# A nanobody against a bacterial VOC domain protein

The target is a bacterial VOC domain-containing protein, and the binder is a nanobody, numbered sequentially along its chain.

Target sequence: MAIVSGLLEIILYVKDMQRQVHFYRDVLGLPLRELAGETDFSHHFWVEFETGSCTLALHGGSEGRVGQDAPQLVFRVEDVEMARRALLGRGIKMGQYRIAAPGVKVCEGTDPEGNIFSIESRQEG

Starting nanobody: QVQLQESGGGLVQAGGSLRLSCAASGNTSSIRAIGWYRQAPGKEREFVAAIYRLGGTSYADSVKGRFTISRDNAKNTVYLQMNSLKPEDTAVYYCASNPLKYWGQGTQVTVSS

Backbone model:
């Protein structure tokens, strides 16, 4: 029996809410949980996205505490090479794509505030 | 729904202090943070301070060290203690929930020189 029943949400601290919302909503395509019609997030201090698995919440007031050993967000994509090209075309800093294991492709990127994320595809359902 | 009611505004001499209150009522379970914002005449609304449900706080650089945000969970009320007030702090102060869905009506703070 597990004491924990699931991952409820991940909180990402942000300094520039407008810029980070643009990245996660408009560049990565994550839908907002609330306020989907809003276009100006500069006064927002908490914004939530659907990821299919749990909530990703952007928490305002970051002091710029970005570390290489912090937990890394890994987003599912259908095709890592295509997604990498699309993100590069939108000016996002992306690393080299690689095969992490048989049937598993990955590529790291950097969000506008320096947080490392990955995109990953897996060939099985 | 959620209602937010500010109180505590007024006229104060430069160097003085005021304490603003923001009482929350209604279905507050979805509120993740309460923030204070201010808008001076002819200027855009700006962030002042926020307190998160889990206890963290954040402050605009212009108020750090002078303003303190706190919470009384029993009264479902958030406070903004404003010390060492300057004429530049003159504004209408609003509290708002986050996600940013509900705003109070605002309370005027006027700091005379």
């Amino acid at each position: 029996m597990a004491i924990v029943s699931g991952l409820l949400e991940i909180i990402l601290y942000v300094k520039d809410m407008q810029r980070q919302v643009h990245f996660y909503r408009d560049v990565l395509g994550l839908p907002l949980r609330e306020l989907a019609g809003e276009t100006d997030f500069s006064h927002h201090f908490w914004v939530e996205f659907e990821t299919g698995s749990c909530t990703l919440a952007l928490h305002g007031g970051s002091e710029g505490r970005v570390g290489q050993d912090a937990p890394q967000l890994v987003f599912r994509v259908e095709d890592v090479e295509m997604a990498r090209r699309a993100l590069l075309g939108r000016g996002i800093k992306m690393g080299q794509y690689r095969i992490a294991a048989p049937g598993v492709k990955v590529c790291e990127g950097t969000d506008p505030e320096g947080n490392i994320f990955s995109i990953e595809s897996r060939q099985e359902g | 729904q959620v209602q937010l009611q500010e109180s505590g505004g007024g006229l104060v001499q430069a160097g003085g202090s005021l304490r603003l209150s923001c009482a929350a009522s209604g279905n507050t379970s979805s509120i993740r943070a309460i923030g204070w914002y201010r808008q001076a005449p002819g200027k855009e609304r700006e962030f002042v301070a926020a307190i998160y449900r889990l206890g963290g706080t954040s402050y605009a650089d212009s108020v750090k060290g002078r303003f303190t945000i706190s919470r009384d969970n029993a009264k479902n009320t958030v406070y903004l203690q404003m010390n060492s007030l300057k004429p530049e702090d003159t504004a209408v102060y609003y509290c708002a929930s986050n996600p940013l869905k509900y705003w109070g009506q605002g309370t005027q703070v006027t700091v005379s020189s």

All structures and outcomes here are computed, and none has been tested by experiment.

The starting nanobody sits over the target's F45 and W46. Its F47, A50, Y52, S58 and N98 surround F45, while R32, Y52, N98 and P99 lie against W46. Its R32 forms salt bridges with target E9 and E48, and its K101 with target E34. Each trial alters the parent sequence, meaning the best design so far.

## Trial 1: R32H, Y52I, S58Y, P99Y

These changes replace the binder's salt-bridging R32 and three residues lying against target F45 or W46. Together they likely make a looser binder than the parent sequence. No reliable pose emerges, so the cause is unclear, though histidine is a poor substitute for arginine's long, charged arm.

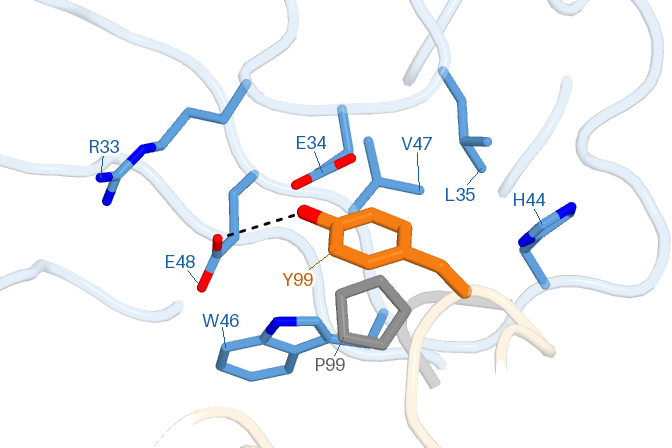
P99Y near target E34, L35 and W46, with the old side chain gray, the new one orange and target residues blue. In every panel, a dashed line is a polar contact in that particular model; the text goes by what most predictions agree on, which may be fewer bonds.

## Trial 2: Y52H, K101R

Binder Y52 hydrogen-bonds to target H59 and the G60 backbone, and K101 pairs with target E34. What these changes do is sharply reduce predicted binding. The model cannot place the variant with confidence. Both substitutions look conservative, but keeping a ring or a charge need not preserve its geometry.

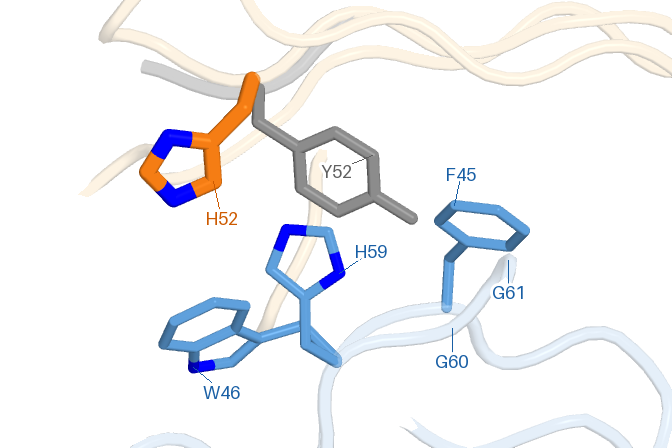
Y52H, laid onto the earlier design's pose, near target F45, W46 and H59.

## Trial 3: Y52D, S58N, N98S

All three original residues touch target F45, and binder N98 also hydrogen-bonds to the backbone there. Following these changes, predicted binding is enhanced, and the variant becomes the parent sequence.

The pose shifts. Binder D52 hydrogen-bonds to target Y13 and H59, and N58 to the backbone of target V14, H59, G60, S62 and E63. Binder S98 still rests on both target rings but loses the hydrogen bonds. The new polar network plausibly outweighs that loss.

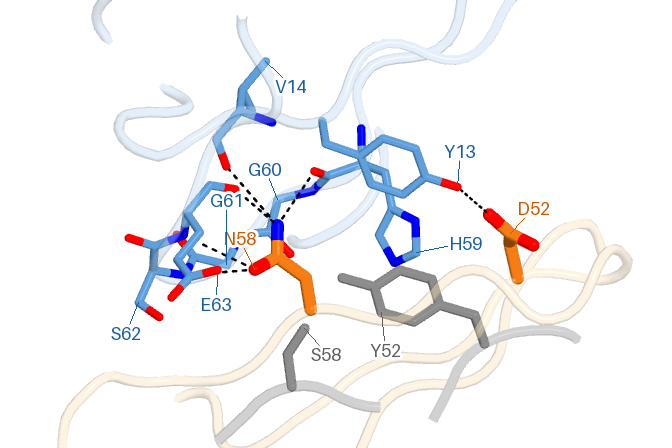
S58N and Y52D near target Y13, V14 and H59 through E63.

## Trial 4: R32L, G35M, T57D

Binder R32 now pairs with target E48, G35 grazes target F45, and T57 makes a backbone hydrogen bond with target R65. This set likely makes a far looser binder. Its pose is uncertain, but leucine cannot form a salt bridge, and methionine may crowd F45.

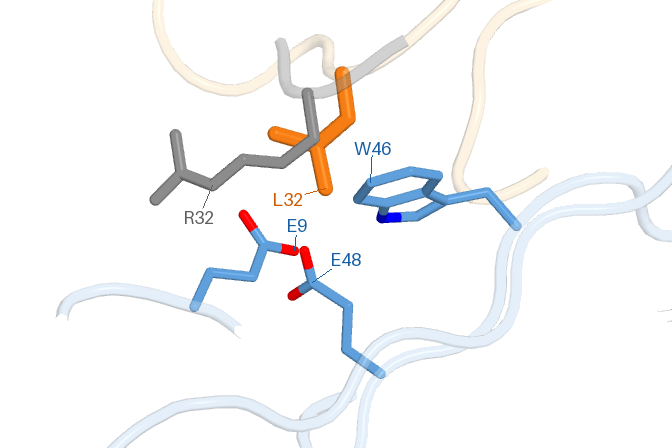
R32L near target E9, W46 and E48.

## Trial 5: I34M, N58I, Y59H, K101H

Binder N58 and Y59 hydrogen-bond to the target loop around S62, I34 brushes target F45, and K101 pairs with target E34. The effect is a steep fall in predicted binding, with no dependable pose. Lost polar contacts may contribute, but the four changes cannot be separated.

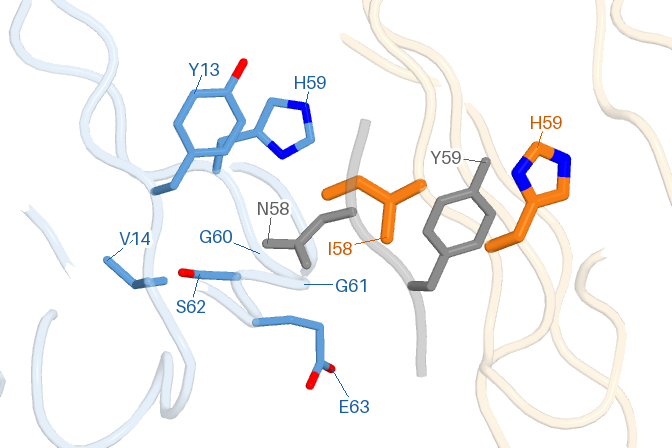
N58I and Y59H near target Y13, V14 and H59 through E63.

## Trial 6: N58Y, S97N, S98E

Binder N58 holds the target's backbone, S97 skims target F45, and S98 lies against F45 and W46. Following these changes, predicted binding is reduced.

The pose moves, and binder Y58 rests on target F45 and H59 without the asparagine's hydrogen bonds. Binder N97 makes no lasting contact, while E98 bonds to the F45 backbone. The tyrosine may be too bulky for the loop, and the glutamate brings negative charge to an acidic region.

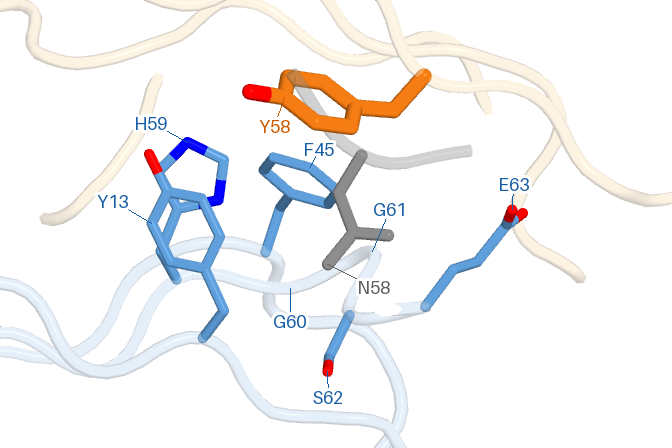
N58Y near target F45 and H59 through E63.

## Trial 7: N58G, P99T

These changes replace binder N58, with its backbone network, and P99, which now lies against target E34 and L35. The pair likely makes a tighter binder and is carried forward.

Both new residues touch the target only lightly, and the backbone of binder Y59 switches partners from target S62 to G61. The contacts do not explain the gain, though glycine may let the two backbones settle together. Evidently the asparagine's network is dispensable.

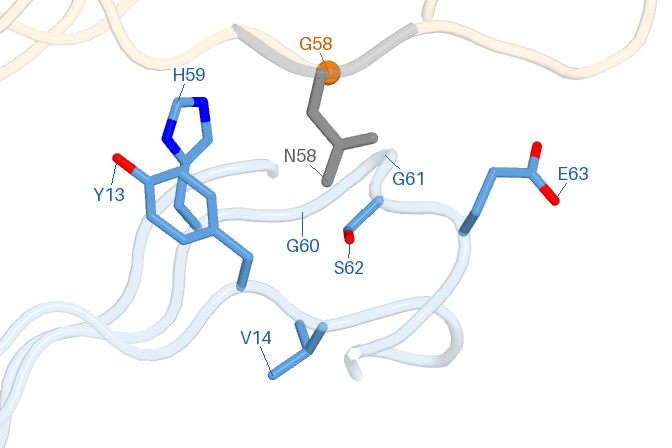
N58G near target V14 and H59 through E63.

## Trial 8: G35A, S98N

Binder G35 lies just within reach of target F45, and S98 rests on F45 and W46. These changes leave predicted binding about as it was, and the parent sequence stays. Binder A35 now packs against F45, and N98 touches the same rings as serine did. There appears to be room for a methyl group at position 35.

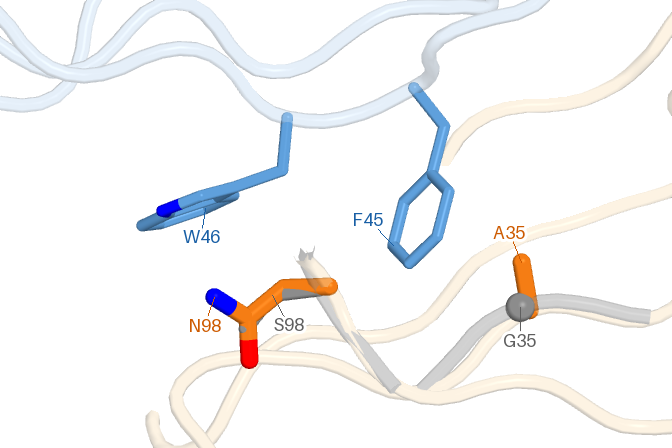
S98N and G35A beside target F45 and W46.

## Trial 9: I34T, G35S, L54G, G56V

All four original residues make glancing contacts: binder I34 and G35 with target F45, L54 with I11, and G56 with Y13 and H59. Following these changes, predicted binding is greatly reduced.

Binder V56 presses on target H59, the pose shifts, and binder D52 loses its contacts with target Y13 and W46. Binder T34 and G54 no longer touch the target steadily. Added bulk at position 56 may push CDR2 out of place.

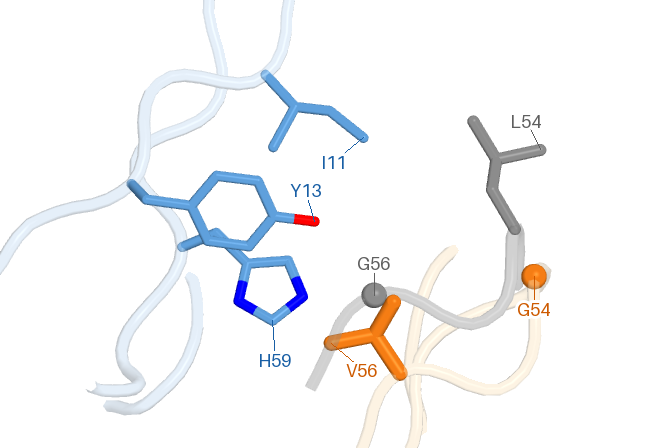
G56V and L54G near target I11, Y13 and H59.

## Trial 10: D52E, T99V

Binder D52 hydrogen-bonds to target Y13 and H59, while T99 brushes target E34, L35 and H44. This pair likely makes a looser binder.

Binder E52 keeps the bond to Y13 and reaches target I11, but loses the bond to H59. Binder V99 lies against target E34, and the salt bridge from binder R53 to target E9 disappears. Glutamate may be one carbon too long to engage both of aspartate's partners.

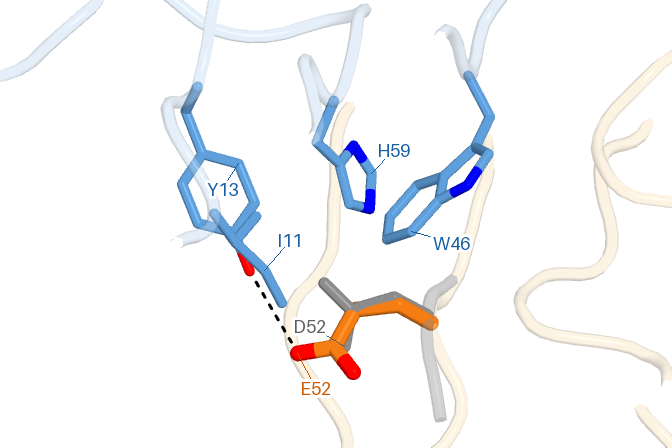
D52E among target I11, Y13, W46 and H59.

## Trial 11: D52L, G58K, A96M, S98V

Binder D52 bridges target Y13 and H59, G58 skims the adjoining loop, and A96 and S98 border target F45. What this set does is cut predicted binding severely. No trustworthy pose results. Leucine cannot supply aspartate's hydrogen bonds, and the larger side chains elsewhere may crowd the interface.

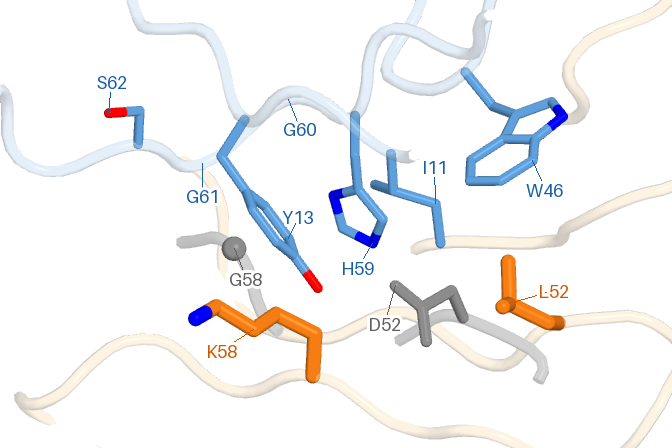
D52L and G58K near target Y13, W46, H59 and G60.

## Trial 12: L54V, S97D, S98R, T99N

Binder S98 lies on target F45 and W46, while L54, S97 and T99 lightly touch target I11, F45 and E34, respectively. Following these changes, predicted binding is enhanced, giving a new parent sequence.

Binder R98 keeps both ring contacts and forms a salt bridge with target E48, which binder R32 gives up. Binder N99 settles against target E34 and L35, while V54 and D97 remain marginal. Arginine plausibly suits this site because its long stem covers the rings while its tip meets an acid, although no variant isolates it.

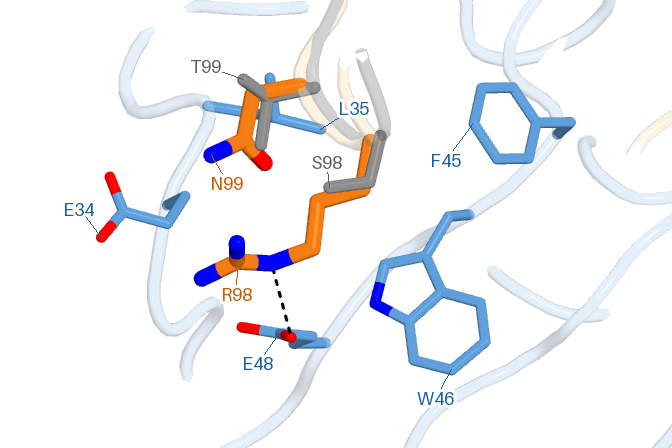
S98R and T99N near target E34, L35, F45, W46 and E48.

## Trial 13: G35F, G56F

Binder G35 sits beside target F45, and G56 beside target Y13 and H59. These changes likely make a much looser binder, and the model finds no convincing placement. One or both sites probably lack room for a ring.

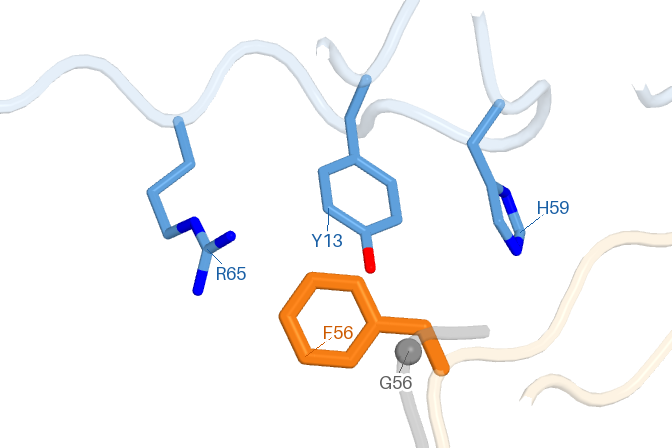
G56F near target Y13, H59 and R65.

## Trial 14: R32P, G35N, T57I, Y59D

Binder R32 pairs with target E9, and Y59 bonds backbone to backbone with target G61. Binder G35 and T57 make only slight contact. The result is a large drop in predicted binding, with the pose unresolved. Proline removes a charge and constrains CDR1, though any of the four changes could contribute.

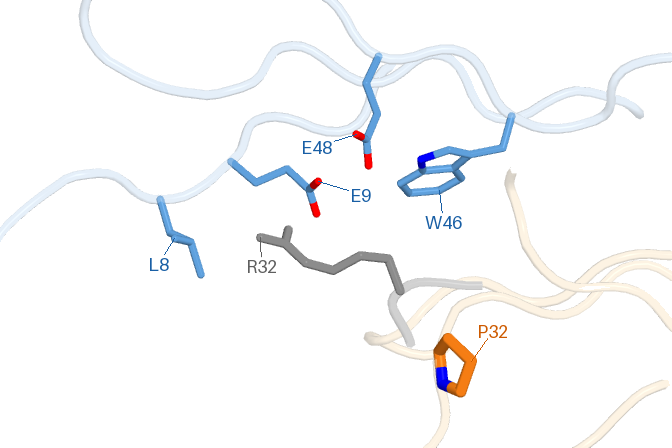
R32P, laid onto the earlier design's pose, near target E9, W46 and E48.

## Trial 15: A33L, I34Y, A50G

Binder A33 and A50 both pack against target F45, A33 also meets W46, and I34 grazes F45. Following these changes, predicted binding is strongly reduced.

Binder L33 retains only W46, and G50 and Y34 scarcely reach F45. New polar contacts form with target E34 and H59, but binder R32 loses target E9 and D52 loses its bond to target Y13. The two alanines seem well sized to cradle F45.

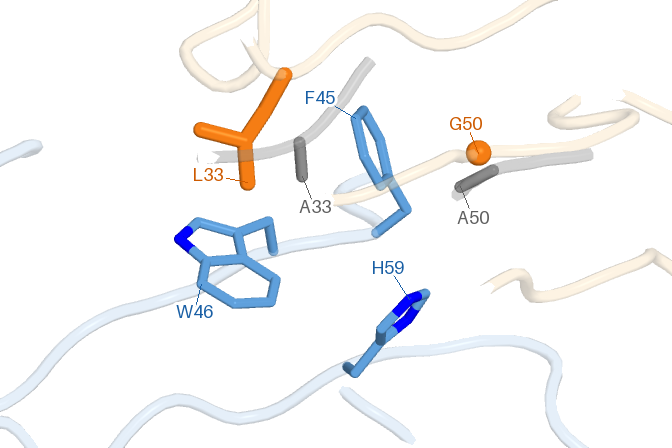
A33L and A50G near target F45, W46 and H59.

## Trial 16: G35T, Y59W

Binder G35 borders target F45, and the backbone of Y59 bonds to target G61. This pair likely makes a far looser binder. With no credible pose the reason remains open, but branched threonine may not fit where alanine did.

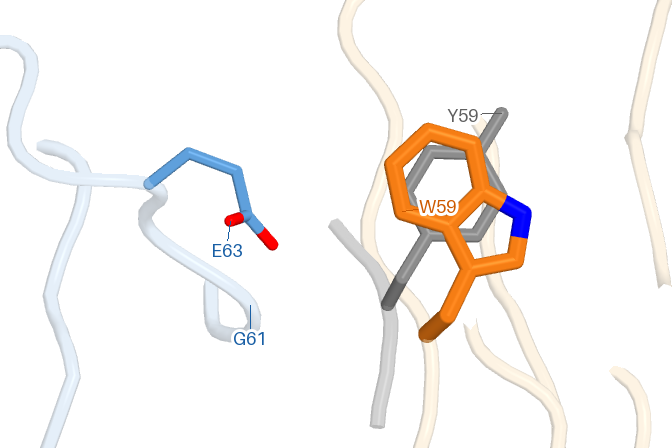
Y59W near target G61 and E63.

## What the target wants from a binder

The best design comes from trial 12 and differs from the start by Y52D, L54V, S58G, S97D, N98R and P99N. Its predicted binding is far better than the start's, with moderate confidence in the interface.

Final nanobody: QVQLQESGGGLVQAGGSLRLSCAASGNTSSIRAIGWYRQAPGKEREFVAAIDRVGGTGYADSVKGRFTISRDNAKNTVYLQMNSLKPEDTAVYYCADRNLKYWGQGTQVTVSS

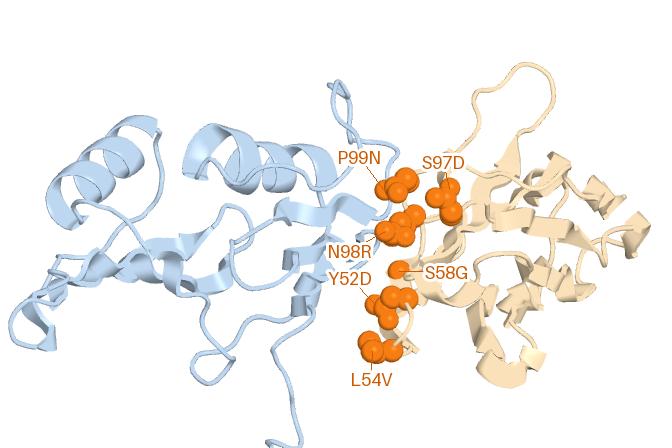
The final complex, with the target pale blue, the binder pale orange and side chains that differ from the start as orange spheres.

The predictions favor a close-fitting cradle for target F45 and W46, built from binder A33, Y37, F47, A50, L100 and the stem of R98. Around it they favor arginines at binder positions 32 and 98 for target E9 and E48, and a short aspartate at 52 for target Y13 and H59. Glycine at binder position 58 accompanies a backbone bond from Y59 to target G61, and asparagine at 99 fits against target E34 and L35.

The predictions disfavor anything larger than alanine at binder position 35, bulk at 56 or 58, and replacement of R32 or Y59. Because these changes always came in groups, each preference is an inference from the pattern across trials.